Q: The target is a C-methyltransferase domain-containing protein from the Cyanobacteriota/Melainabacteria group.

Target sequence: MIKGIKMQYFEEFLKKINFEKQLKKMAKVYKNKKILIYGAGSFYEVLHSNYDLSCLNIIGISDKNKTAGNVQTLYGYPAIKPGDIKKINPDVILVGLPDPIYLIEALKIDYSGIKIAPLVNKDRIEFLREILKI

Starting binder sequence: SLARKRLGMKIMLDAMIKMAEGLRKEGDLRAYRKVVEYAKEYEKADDGKEVGPLFFGYVRHSENRVRLFREALLSVLKENGVEPKEFISLMA

Modelled complex:
Amino acid sequence: MIKGIKMQYFEEFLKKINFEKQLKKMAKVYKNKKILIYGAGSFYEVLHSNYDLSCLNIIGISDKNKTAGNVQTLYGYPAIKPGDIKKINPDVILVGLPDPIYLIEALKIDYSGIKIAPLVNKDRIEFLREILKI
Amino acid sequence: SLARKRLGMKIMLDAMIKMAEGLRKEGDLRAYRKVVEYAKEYEKADDGKEVGPLFFGYVRHSENRVRLFREALLSVLKENGVEPKEFISLMA
Repeated sequence: MIKGIKMQYFEEFLKKINFEKQLKKMAKVYKNKKILIYGAGSFYEVLHSNYDLSCLNIIGISDKNKTAGNVQTLYGYPAIKPGDIKKINPDVILVGLPDPIYLIEALKIDYSGIKIAPLVNKDRIEFLREILKI
Repeated sequence: SLARKRLGMKIMLDAMIKMAEGLRKEGDLRAYRKVVEYAKEYEKADDGKEVGPLFFGYVRHSENRVRLFREALLSVLKENGVEPKEFISLMA
């Protein structure tokens, strides 16, 4: 029950930010780029289940906990241990969290030289409305 | 129009700077330096629509940072004679 409410919230969040439009833009920005997804929790599960990511060249997926062991695939992608990310040498790591700032900052330290970016971007107008309480 | 875009960018930048000064006055030097860094990145943007998602997340994670940014933004809006709803329109 609590899990289902969380899934519905993530579905509504992704619709509100128009992730479909963001996905089309990312496909252009990262055309022919090797993409590694970092962060494979319940938010990414909802995103993966509701959107067709085949337009992105996702070469693997990594997660501190879920790919630390001897797991070969996750969500249909090669499971990459965090320690192997530099060997894989992706062009960009996309962080699969709804609020990724602290993980992005940590990954920049661990994987200097690799571009780190969010998989989703919150609408700046919605943020400003929340701040101004309007 | 270009004038509206520039006004929105000016208000955002000035609000970030005022927030940073508030953080410094309260002794939060780590947050002060981070917001200054975000302000520099914002100033380099080629339009007023690029406020990095990292700045939004950084503010949202602390009630004190939310308070200081809100206060700074409202102050700058008043200084410029811009109502909050009008500012939303400038940033759209």

A: Every structure and effect on binding here is a model's prediction, not a measurement.

Q: What happens in the first step, with G48E in a binder loop and I88K in helix 5?

A: Predicted binding is weaker, so the starting design remains the running best. G48 has no consistent contact, while I88 rests against target L128 and R129. The model cannot place the mutant reliably. Putting a charge beside the target's leucine may be the cost, but this step does not separate the mutations.

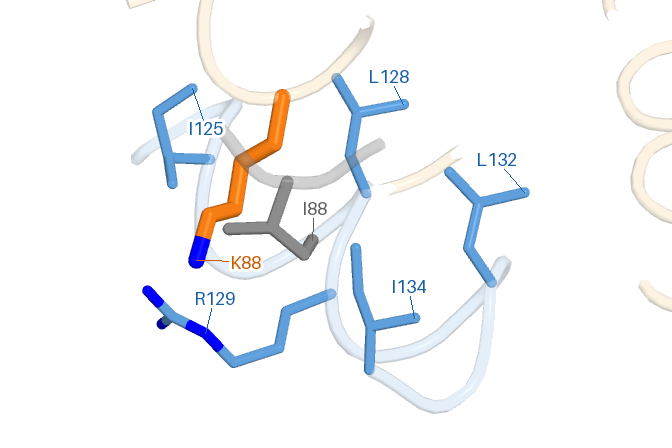
I88K, with the old side chain in gray, the new one in orange, and target residues including L128 and R129 in blue. Here and below, any dashes link polar atoms that lie close in one sampled model; the text follows the consensus of the predictions, so the two can differ.

Q: What about G57D and H61R in helix 3?

A: Predicted binding is about the same, and neither is kept. G57 only grazes target D99 and I101, whereas D57 forms a salt bridge with target K122 but sits near the negative D99. R61 trades histidine's hydrogen bond to target D99 for one to that residue's backbone, and lies against I101 and Y102. Binder R65 loses its hydrogen bond to target Y102. Gains and losses may cancel.

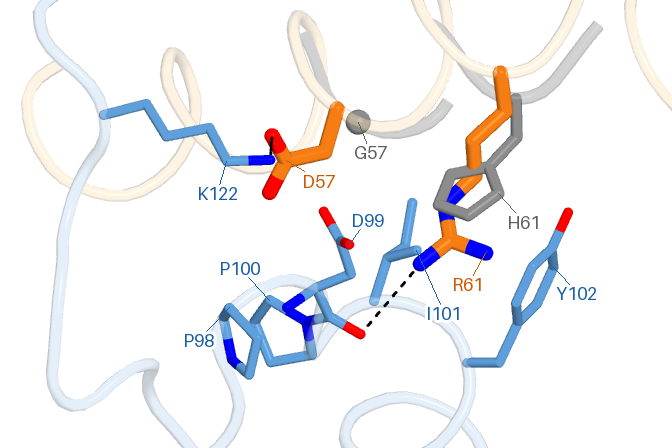
G57D and H61R near target D99, I101, Y102 and K122.

Q: And L73E in helix 4 with F87E in helix 5?

A: The pair is predicted to destabilize the complex severely and is dropped. L73 contacts target L132 and F87 contacts target L128, while the mutant has no dependable placement. Charged glutamates probably suit these greasy leucines poorly, though either mutation could dominate.

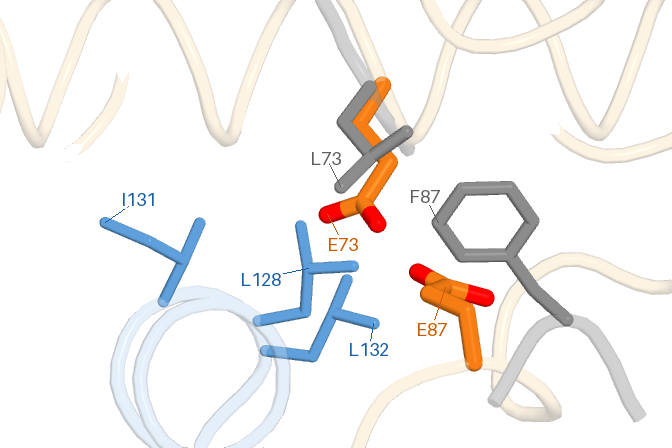
L73E and F87E overlaid on the earlier design's pose, with target L128, I131 and L132.

Q: What does G22A do in helix 1?

A: By the model, the design is about as likely to bind, so G22 stays. Neither residue keeps contact with the target. Elsewhere, binder K49 nears the similarly charged target K25 and binder R65 loses its bond to target Y102, without evident cost.

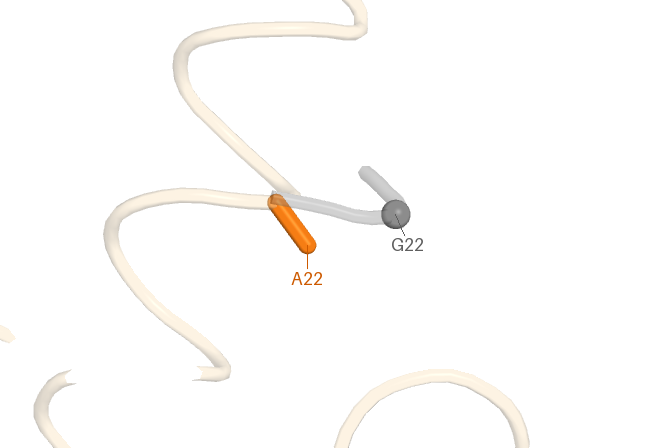
G22A, with no target residue near enough to show.

Q: How does K49F in helix 3 fare?

A: Predicted binding hardly moves, and the mutation is set aside. K49 lies against target R124, whereas F49 meets target K25, M26 and V29. Binder D47 gains a salt bridge to target K25 and binder E50 a hydrogen bond to target Y30, while R65's bond disappears again. The ring finds a different patch with no apparent net benefit.

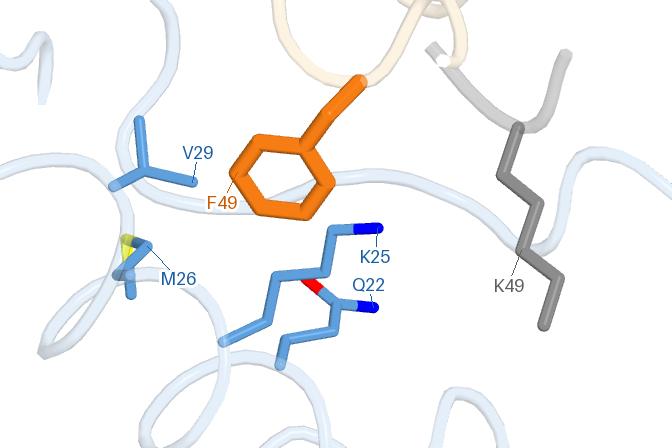
K49F near target K25, M26 and V29, with the old binder overlaid on the new pose.

Q: What if G48E is paired with M91Q in helix 5?

A: The complex is predicted to be about as stable, and neither is retained. Position 48 still has no lasting contact. Q91 preserves methionine's contact with target L128 and its backbone hydrogen bond to target R124, a bond that needs no particular side chain. Since G48E is tolerated here, I88K becomes the likelier cause of the first step's loss.

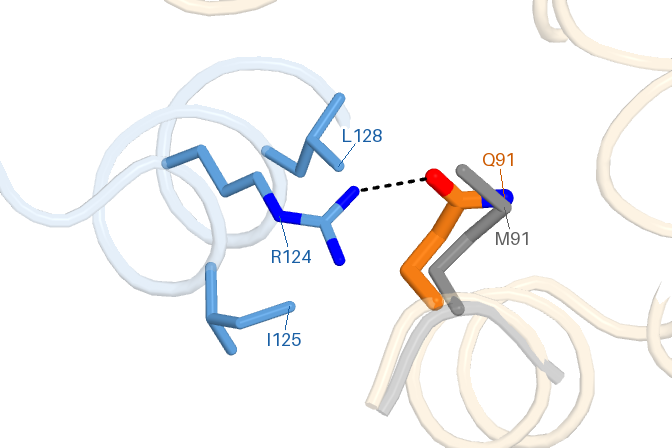
M91Q near target R124, I125 and L128, with the old binder overlaid on the new pose.

Q: What comes of K49D together with P84E in helix 5?

A: Predicted binding is essentially unchanged, as is the running best. D49 turns the contact with target R124 into a salt bridge, E84 touches target L132 as proline does, and binder V66 settles against target I131. The charge pairing looks attractive, but salt bridges often barely repay the cost of shedding water.

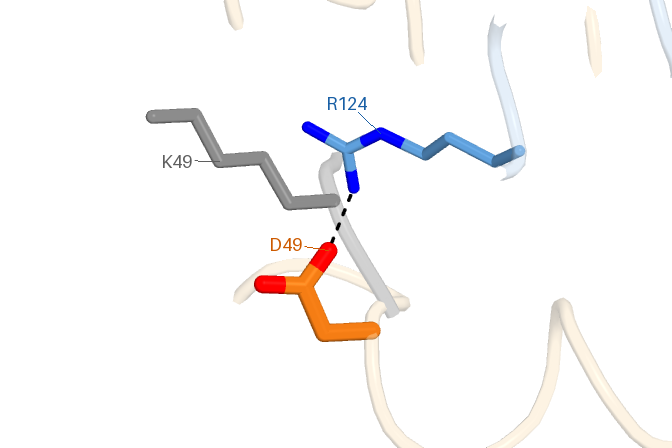
K49D beside target R124, with the old binder overlaid on the new pose.

Q: How about K34A in helix 2 and R60L in helix 3?

A: The model finds binding about equally likely, and the pair is left behind. A34 loses lysine's salt bridge to target E105. L60 still touches target F127, giving up both a salt bridge to target E130 and an unfavorable closeness to target K122. Binder V59 also leaves F127, and binder H61 loses its bond to target D99. Either these interactions add little here, or the relieved repulsion offsets them.

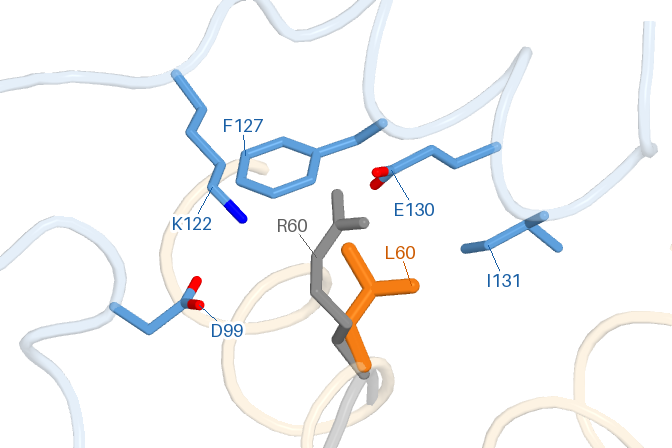
R60L among target residues including K122, F127 and E130.

Q: And R70A in helix 4?

A: Predicted binding stays level, so R70 remains. Arginine hydrogen-bonds to the backbone of target I131 and leans on I131 and K133, while alanine only brushes I131. Removing a positive charge near K133 may compensate for the lost contacts.

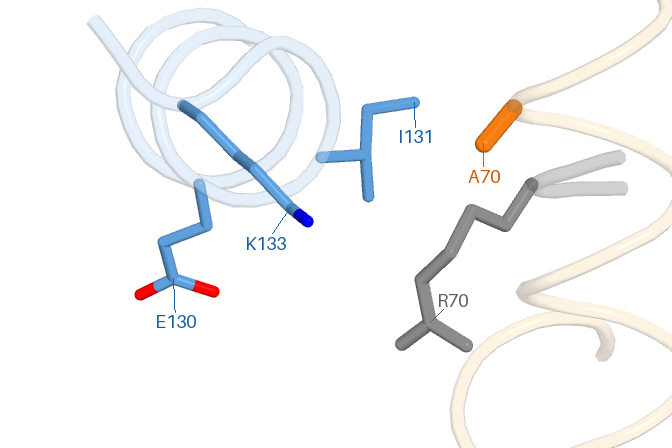
R70A beside target E130, I131 and K133.

Q: What about M19A in helix 1 with V66I in helix 4?

A: Predicted binding is much stronger, and this becomes the running best. Position 19 has no regular target contact before or after, and both valine and isoleucine at 66 merely skim target I131. Binder R60 gains a salt bridge to target D99, while binder E37 approaches the similarly charged target E105. These contacts do not explain so large a gain, and neither mutation can be credited alone.

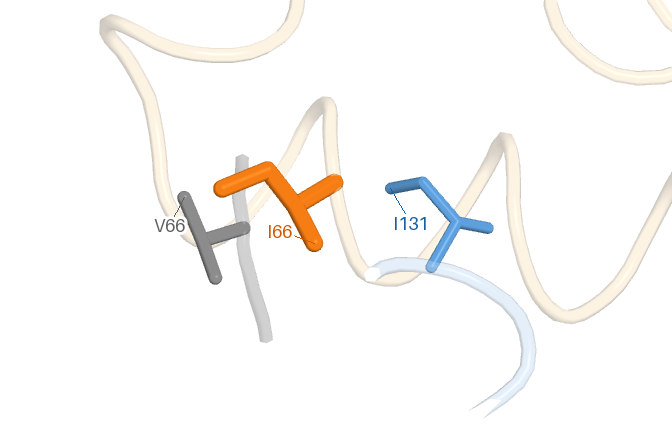
V66I beside target I131.

Q: On that background, what does P53N do in helix 3?

A: It is predicted to stabilize the complex greatly and joins the running best. P53 touches target N121, and N53 reaches both N121 and R124. Binder K49 also meets target R124, despite their like charges, and binder Y58 meets target Y102. Binder R60 loses its bridge to D99, and binder F69 its contact with target F127. Proline restricts the backbone, so replacing it may let this helix seat better.

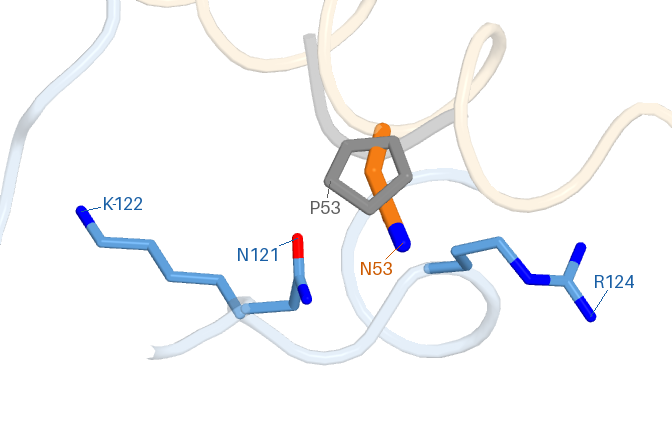
P53N near target N121, K122 and R124.

Q: What happens with G52S and N53P, neighbors in helix 3?

A: The design is far less likely to bind, by the model, so G52 and N53 stay. Neither glycine nor serine at 52 holds a target contact. The restored proline loses target R124 and only grazes N121. That fits the previous step's preference for asparagine, although serine may contribute too.

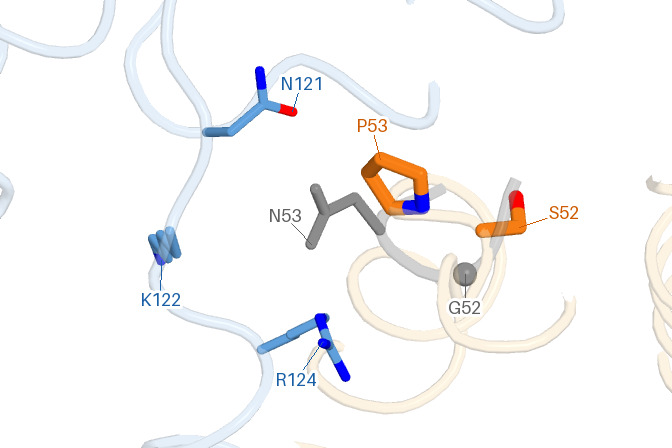
G52S and N53P with target N121, K122 and R124.

Q: How does Y58V, further along that helix, turn out?

A: Predicted binding is much weaker, and Y58 is retained. Tyrosine lies against target Y102, whereas valine contacts target I101. The salt bridge from binder K34 to target E105 and the hydrogen bond from binder R65 to Y102 both vanish. A small branched side chain probably cannot replace the contact between aromatic rings, even with binder Y38 and I66 gaining contacts elsewhere.

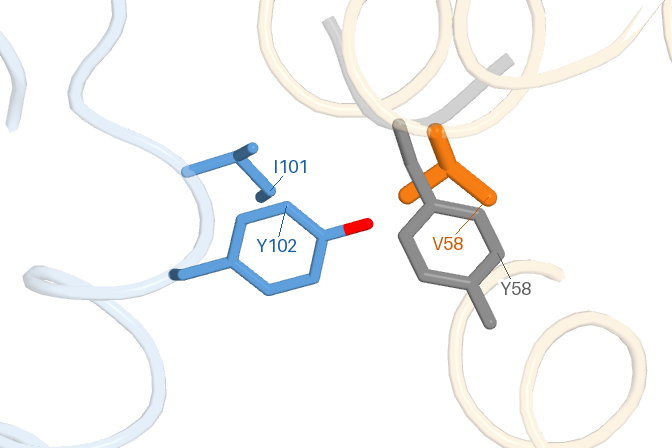
Y58V beside target I101 and Y102.

Q: And L54R, also in helix 3?

A: This mutation is predicted to destabilize the complex sharply and is discarded. L54 nestles against target I101 and P118. Arginine keeps I101 and forms a salt bridge with target E105, but loses P118 and approaches the positive K108. Binder E50 loses its bridge to target K115, and binder H61 its bond to target D99. The site appears to favor a compact nonpolar side chain over a long charged one.

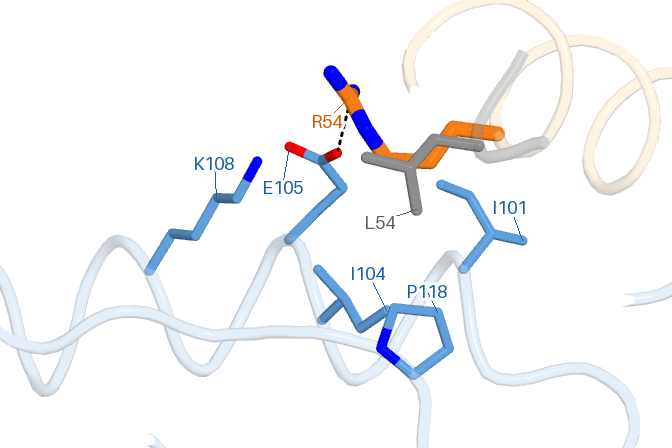
L54R among target I101, E105, K108 and P118.

Q: What is the effect of Y38L in helix 2?

A: By the model, binding becomes far less likely, so Y38 stays. Tyrosine hydrogen-bonds to target E105, while leucine, with no hydroxyl, rests on target I101. Binder E50, N53 and H61 lose interactions with target K115, R124 and Y102, respectively, although binder R60 gains a bridge to target E130. The tyrosine may help position the surrounding interface.

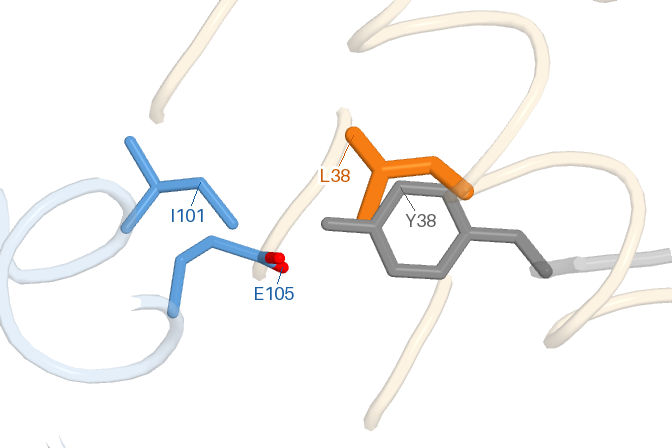
Y38L near target I101 and E105.

Q: What about G57V in helix 3?

A: Much weaker binding is predicted, and the running best keeps glycine. G57 only brushes target I101, while valine presses against target P100. Binder Y38 trades its bond to target E105 for contact with I101, binder L54 leaves I101, and binder N53 leaves target R124. The added bulk plausibly pushes the helix out of position.

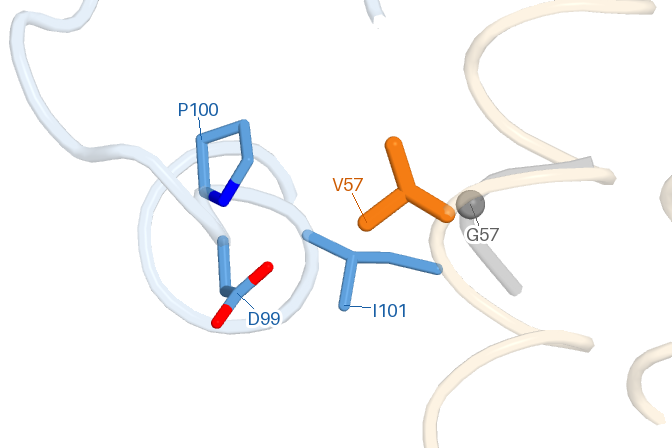
G57V beside target D99, P100 and I101.

Q: And G57Q with V59Y in the same helix?

A: Together they are predicted to destabilize the complex heavily, and neither is adopted. Q57 sits against target P100 and I101, while Y59 loses valine's contact with target F127. Binder R65 and R70 lose their hydrogen bonds, and binder F69 leaves target L128. Crowding at 57 is possible, but V59Y could be responsible, and the earlier design tolerates G57D alongside H61R.

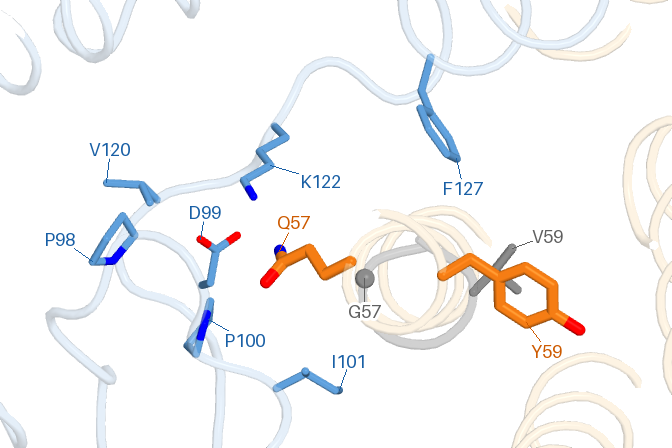
G57Q and V59Y with target residues including P100, I101 and F127.

Q: Which design comes out best overall?

A: The one carrying M19A, P53N and V66I, whose predicted binding is much stronger than the starting design's and whose interface is modelled with confidence.

Its sequence is: SLARKRLGMKIMLDAMIKAAEGLRKEGDLRAYRKVVEYAKEYEKADDGKEVGNLFFGYVRHSENRIRLFREALLSVLKENGVEPKEFISLMA

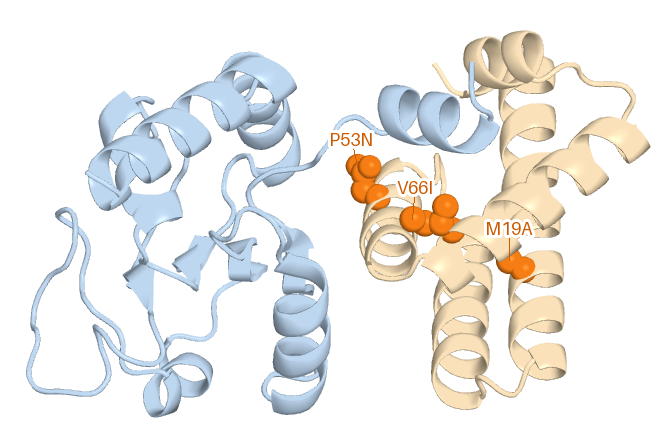
The final complex, with the target in pale blue, the binder in pale orange, and the M19A, P53N and V66I side chains as orange spheres.

Q: What does this target want from a binder?

A: The predictions favor a largely nonpolar face against target F127, L128, I131 and L132, supplied by binder F56, V59, F69, L73, L74, P84, F87 and I88. Around target I101, Y102 and E105, they favor a binder with leucine at 54, an aromatic tyrosine at 58, a hydrogen-bonding tyrosine at 38, and glycine over valine at 57. They also prefer asparagine at 53, against target N121 and R124, and the binder pair A19 and I66, for unclear reasons.

They argue against proline at 53, arginine at 54, glutamates at 73 and 87 together, and probably lysine at 88. Binder positions 34, 49, 60, 70, 84 and 91 tolerate the mutations tried in the starting design. Extra salt bridges are no dependable route to stronger predicted binding, especially when they cost a close nonpolar fit.